A nanobody against a Pseudonocardiaceae STAS domain-containing protein

The target was a STAS domain-containing protein from Pseudonocardiaceae, possibly a single domain of it: MTVQVRSVTAADGVVISVSGAIGDREAALLSRCLHAQLESEPALLVVDLSRVPSCDHTGRHVLGLVRERAEATGTELRLADLGHPDAREWLTEAGLL

The starting binder was a 122-residue nanobody: QVQLAESGGGLVQAGGSLRLSCAASGRTSSIEWLGWFRQAPGKERDFVAGIDVKSGNTYYADSVKGRFTITRDNYKNTLYLQMDSLKPEDTAVYYCKGRYYDDDLRRNKIVWGQGTLVTVSS

In silico complex, binder last:
Amino acid sequence: MTVQVRSVTAADGVVISVSGAIGDREAALLSRCLHAQLESEPALLVVDLSRVPSCDHTGRHVLGLVRERAEATGTELRLADLGHPDAREWLTEAGLL
Amino acid sequence: QVQLAESGGGLVQAGGSLRLSCAASGRTSSIEWLGWFRQAPGKERDFVAGIDVKSGNTYYADSVKGRFTITRDNYKNTLYLQMDSLKPEDTAVYYCKGRYYDDDLRRNKIVWGQGTLVTVSS
């Protein structure tokens, strides 16, 4: 899994693109990346999961904590629309949709 | 498009209470989130409390949970922070923060108030 960060130059938004399956090592990296983005308190954080076919428990927990922090501090979090059927499935099972 | 103005800061003794207000003006129907942050001298701005406008859910930093209460008057477009059992550590400039949808730019924007000083003396 490779986490790629792409920043939108618009004043209030950040897009993080993620590729590949998310296991424990990838979850730790993703956690650091997403929480770093939240520290700048953007209006919008988009996490593009369209290329993530699976995500284990640790990764789902990371996304849940990021959503909680975003909601608490006023950042709109969007988990980008998913063309990948497996990603939609695990997001739904995790309660992230 | 949206402006925020805080009031209610002042000097209070430890153990006392204070109520902050944040009046929202402009296109207030576009507001999606409102909350309070604070900044003590020499420190970064820290989250205090927030409210999601659609759900009504409220959120609190651990350091203020049980002592502070965030509420919103939809009719007056005013956000309140009731601060009870105040401690010297609560001394800070308190800022109101809002997130709203800007129709002209077709994106969400952040707005901050100018701040109100709260000093808690021992």

All structures and binding effects described here were computed, not measured. Numbering runs sequentially along each chain and follows no antibody scheme.

The site centred on the end of a target helix, E71 to T73, and continued through G74 to the strand residue E76, with loop residues E41 and A43 alongside. Binder W33, F47 and Y59 lay against the helix end, while K97 and R99 of CDR3 hydrogen-bonded to the target backbone. Each variant was built on, and compared with, the best design so far, called the parent sequence.

In silico, the CDR3 substitutions K97F, N108T and I110L lowered affinity. Originally, K97 had bonded to the backbone of target T73, N108 had bonded to target E76, and I110 had rested on target A43. Phenylalanine cannot donate lysine's hydrogen bond, but the variant could not be placed reliably, so the cause remained uncertain.

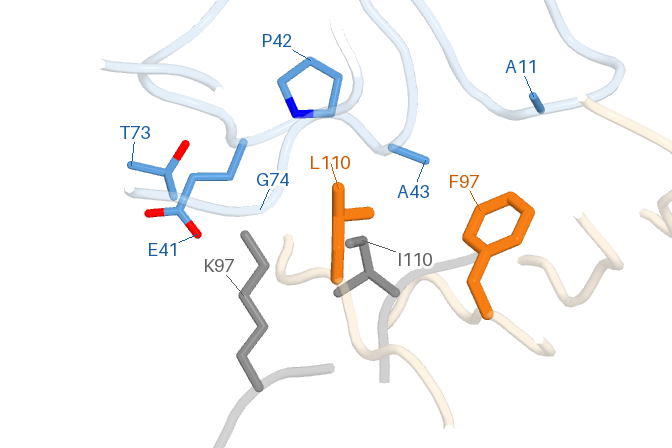
Binder I110L and K97F are shown near target E41, A43 and T73, with old side chains gray, new ones orange and target residues blue. Only one of the repeated predictions is pictured each time, with dashes for its possible hydrogen bonds; only those that persist from model to model count as bonds in the text.

Under Y59N, R99P and N108S, predicted affinity went down. Y59 in CDR2 had hydrogen-bonded to target E71, R99 to the backbone of target G74, and N108 to target E76. No dependable pose emerged, though proline could not have supplied arginine's bond.

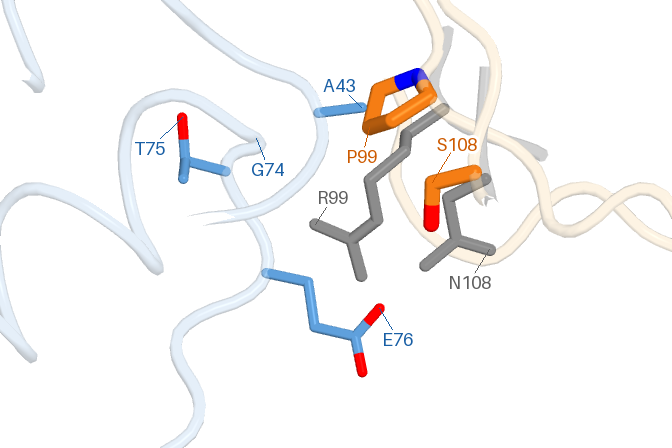
Binder R99P and N108S are overlaid on the parent pose near target G74 and E76.

The variant with N57R and K109R was predicted to engage the target more strongly, and it became the parent sequence. Position 57 in CDR2 only grazed target E71 before and after, while position 109 in CDR3 lost its marginal contact with target D12 and A43. Extra positive charge may have suited this acidic surface, but the contacts did not explain the gain.

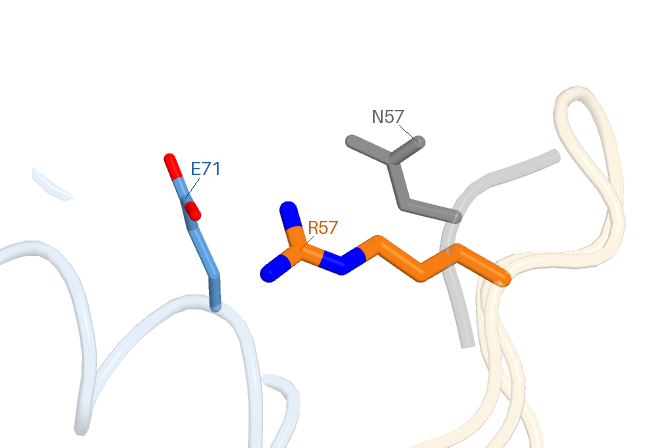
Binder N57R is shown beside target E71.

The pair K97T and R99N fell far below the parent sequence in predicted binding, and gave no trustworthy pose. Both long, basic side chains had reached the target backbone, at T73 and G74. Carbonyls at a helix end often lack hydrogen-bond partners, and shorter, neutral residues probably served them poorly.

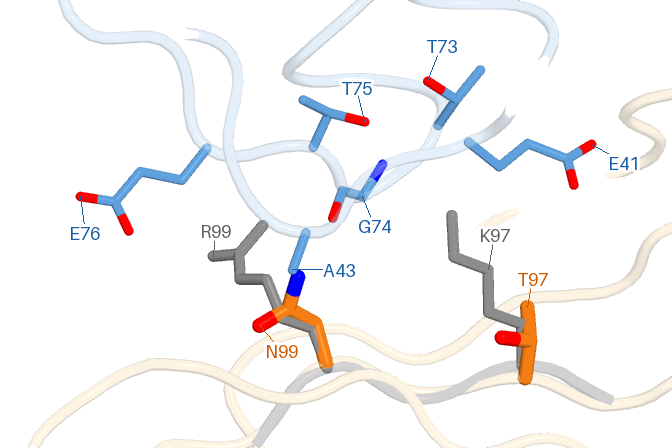
Binder R99N and K97T are overlaid on the parent pose near target T73, G74 and E76.

Carrying D103S and N108L in CDR3, the binder far outperformed the parent sequence in modelled binding, and both substitutions were kept. L108 traded asparagine's hydrogen bond to target E76 for packing against target L44 and E76, while position 103 made no lasting contact either way. Salt bridges also appeared from binder R99 to target E76 and from binder R109 to target D12. Leucine may have seated the loop on a nonpolar patch, although removing an aspartate's charge could also have helped.

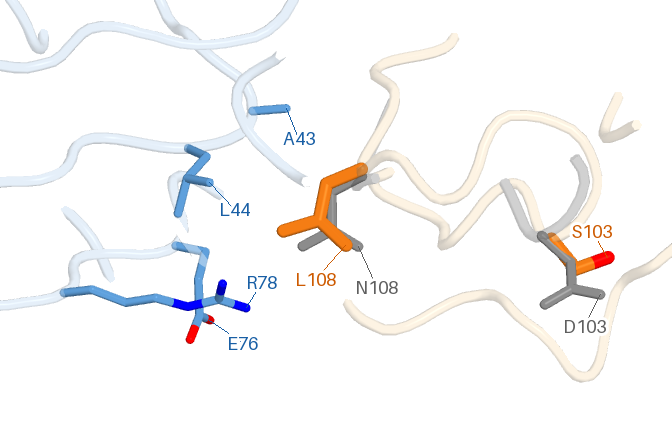
Binder N108L and D103S are shown with target L44, E76 and R78, the old binder overlaid on the new pose.

G50E, R106K and L108V left the computed hold on the target much looser. The binder adopted a different pose, with E50 in CDR2 bonded to target H61. V108 lost leucine's packing, and K106 lost arginine's faint contact with target T92 and E93. The new hydrogen bond evidently did not compensate for leaving the old arrangement.

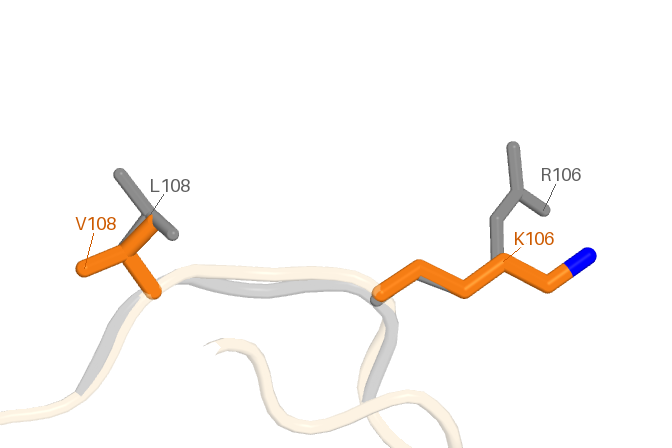
Binder L108V and R106K are shown with the old binder overlaid on the new pose and no target residue close enough to draw.

In silico, G50A, Y59F and L108F sharply reduced affinity. G50 had sat at the edge of target A72, Y59 against target E71 and A72, and L108 against target L44 and E76. Added bulk at 50 or 108 may have crowded the interface, but there was no reliable structure to check.

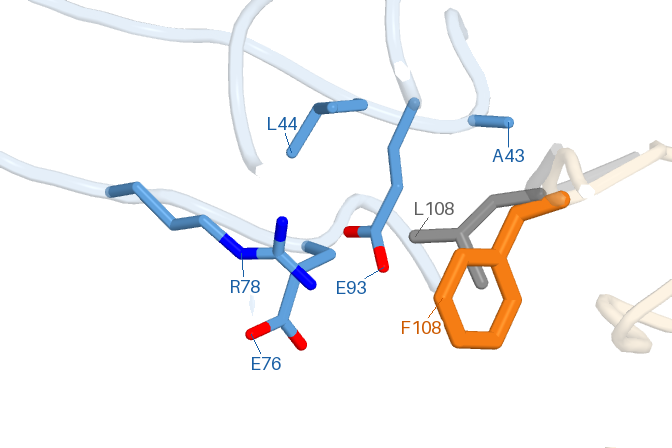
Binder L108F is overlaid on the parent pose near target L44, E76 and R78.

With K97P and Y101A, expected affinity dropped steeply, and the binder found no convincing placement. Y101 in CDR3 had only brushed target E93. Proline removed the amine that bonded to target T73 and may also have distorted the base of CDR3.

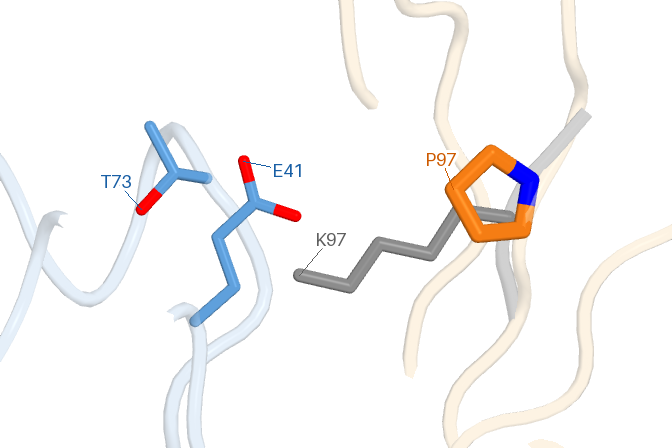
Binder K97P is overlaid on the parent pose near target E41 and T73.

The Y59L and R99K variant engaged the target far more weakly in the calculation, with its pose unresolved. R99 had both bonded to the backbone of target G74 and paired with target E76. Lysine kept the charge but perhaps could not span both partners as a guanidinium can, and leucine removed the ring lying on target E71 and A72.

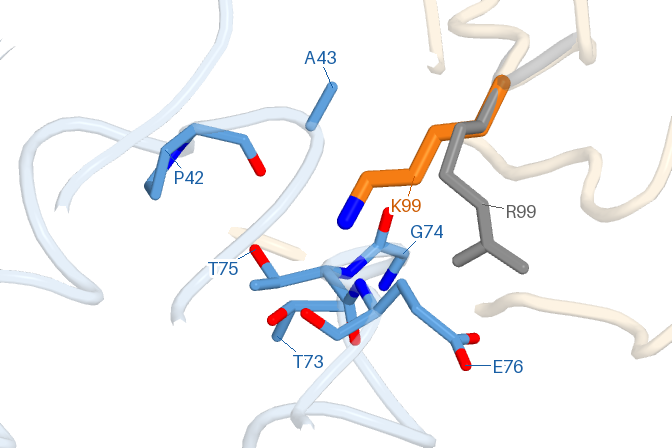
Binder R99K is overlaid on the parent pose near target A43, G74 and E76.

The combination of G50I and R109T ranked far behind the parent sequence in predicted binding. Threonine could not keep the salt bridge to target D12, and isoleucine added a branched side chain near target A72. Either could have mattered, as the complex was too uncertain to interpret.

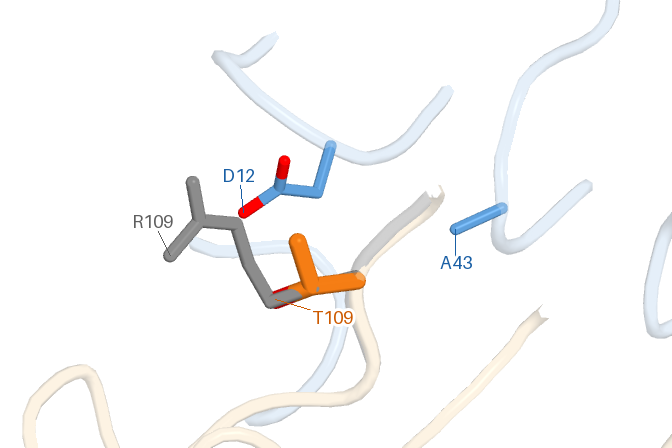
Binder R109T is overlaid on the parent pose near target D12 and A43.

Bearing G50N and R57L, the binder underperformed the parent sequence in modelled binding. N50 gained a hydrogen bond to the backbone of target E71, and binder R107 settled against target A10. However, L57 lost the salt bridge that R57 by then made with target E71. Binder W33 also lost its bond and packing to target A72, and F47 its packing on target T73, suggesting that the aromatic residues had been displaced.

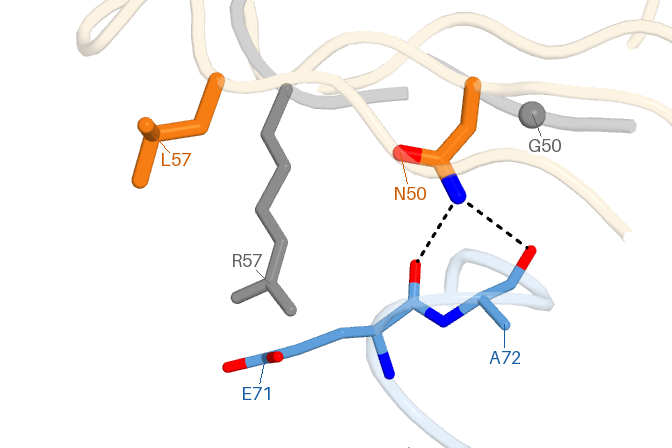
Binder G50N and R57L are shown beside target E71 and A72.

W33T and Y101L greatly loosened the predicted hold and left no well-defined complex. W33 in CDR1 had covered target A72, T73 and G74 and bonded to the backbone of E71 and A72, whereas Y101 had been peripheral. Threonine was probably too small to replace the indole.

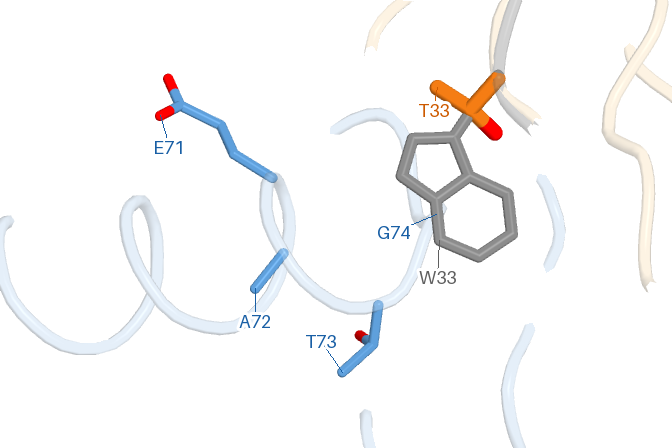
Binder W33T is overlaid on the parent pose near target E71 to G74.

By computation, R57H, Y59M and R99Q cut affinity severely. The arginines had paired with target E71 and E76, and the tyrosine had lain on the helix. The new contacts could not be established, but largely neutral replacements would be expected to forfeit both salt bridges.

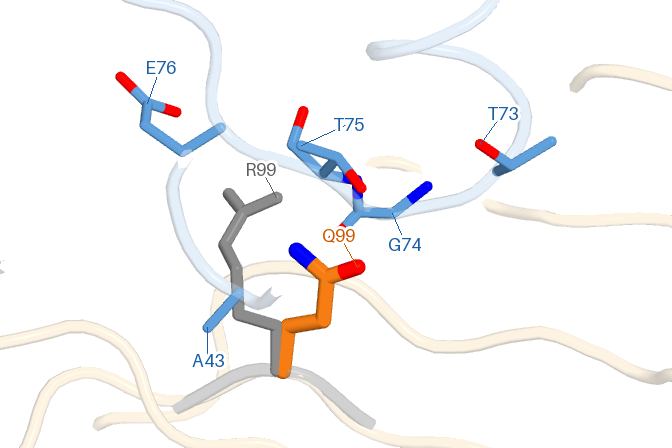
Binder R99Q is overlaid on the parent pose near target A43, G74 and E76.

Under Y59D and K97D, predicted affinity fell a long way, and no credible pose remained. Carboxylates replaced a ring lying against target E71 and an amine bonded to the backbone of target T73. Repulsion from the acidic site plausibly compounded those losses.

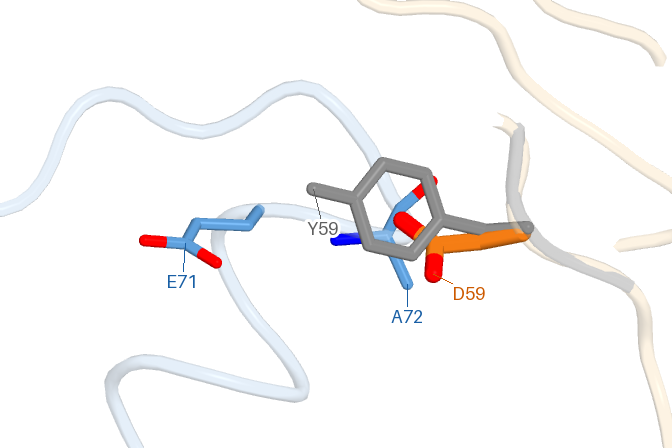
Binder Y59D is overlaid on the parent pose near target E71 and A72.

The G50R, Y59S and R109P variant was modelled as binding far more weakly, and its placement was uncertain. Serine lacked the ring that had covered target E71 and A72, and proline could not pair with target D12. Arginine may have been too large for position 50, however suitable its charge.

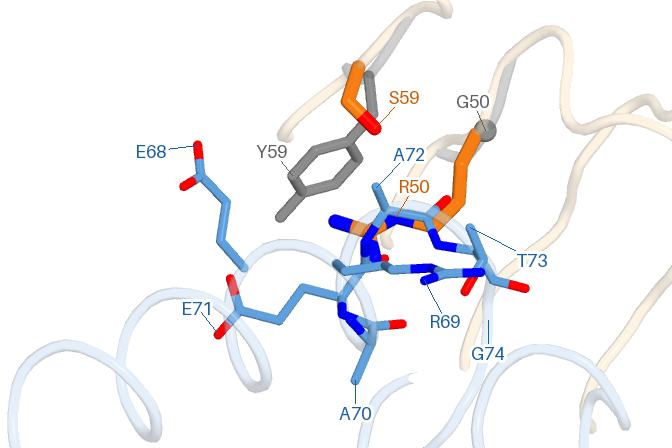
Binder G50R and Y59S are overlaid on the parent pose near target E68 to G74.

The set W33Y, D52G and R109V surpassed the parent sequence in predicted binding and was carried forward. Y33 retained the packing on target A72 to G74 and the backbone bond to A72, though not that to E71. Binder Y59 regained a hydrogen bond to target E71, and R107 met target A10. V109 gave up the salt bridge to target D12 and merely skimmed A43, while packing was lost between binder R99 and target A43 and between binder W112 and target E41. Position 52 made no stable contact in either form, but removing its negative charge may have helped offset these losses.

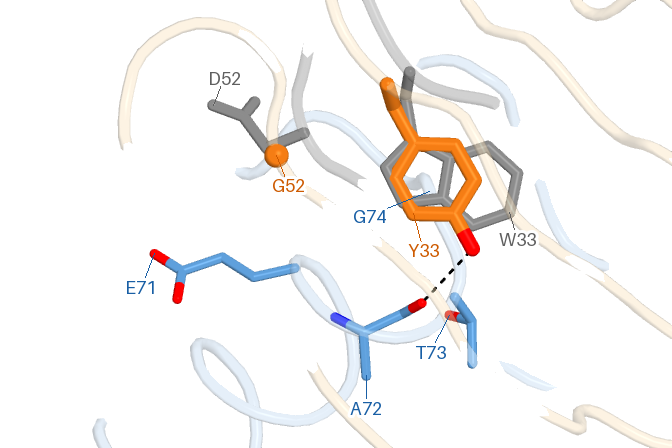
Binder W33Y and D52G are shown with target E71 to G74.

With E32A, G52R and N replacing L in L108N, the binder fell far short of the parent sequence in computed binding, and had no reliable pose. Removing E32 from CDR1 should have eased repulsion from target E76. Any such benefit was apparently outweighed, perhaps by losing leucine's packing on target L44 and E76 or by new bulk at 52.

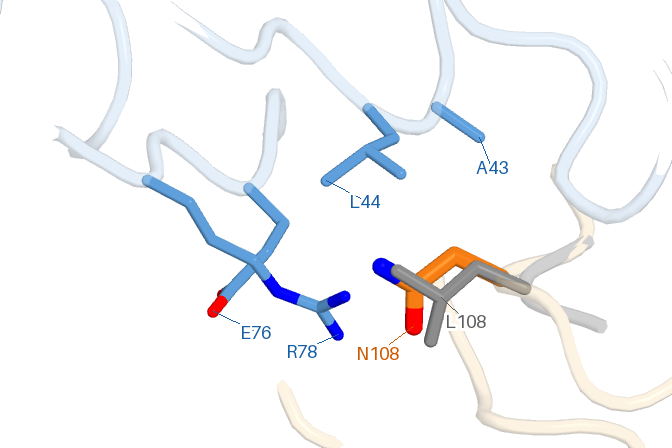
Binder L108N is overlaid on the parent pose near target L44, E76 and R78.

The best design overall differed from the start by W33Y, D52G, N57R, D103S, N108L and K109V. It was predicted to bind far better, with an interface modelled at moderate confidence.

Its sequence was: QVQLAESGGGLVQAGGSLRLSCAASGRTSSIEYLGWFRQAPGKERDFVAGIGVKSGRTYYADSVKGRFTITRDNYKNTLYLQMDSLKPEDTAVYYCKGRYYDSDLRRLVIVWGQGTLVTVSS

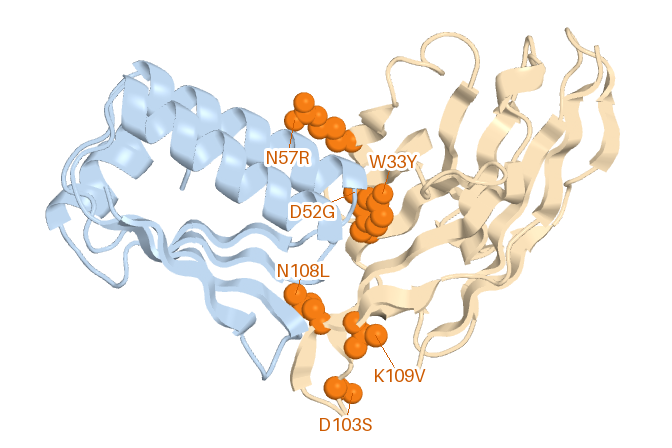
The final complex is shown with the target pale blue, the binder pale orange and side chains that differ from the start as orange spheres.

For this target, the predictions favored aromatic cover over the helix end, from binder Y33, F37, F47 and Y59, surrounded by long, basic side chains. In the best design, binder R57 paired with target E68 and E71, K97 with target E41, and R99 with target E76, while K97 and R99 also bonded to the target backbone. CDR3 completed the interface by packing L108 against target L44 and E76, I110 against target A43, and R107 against target A10 and A11. The salt bridge to target D12 was dispensable.

The predictions disfavored added acidic residues, a small side chain at 33, and every variant that replaced binder G50, Y59, K97, R99 or L108, even conservatively. Since substitutions always came in groups, these preferences remain inferences. Taken together, they favored keeping glycine at 50, a ring at 33 and leucine at 108, preserving the basic side chains that reach the helix end, and shedding acidic residues that make no useful contact.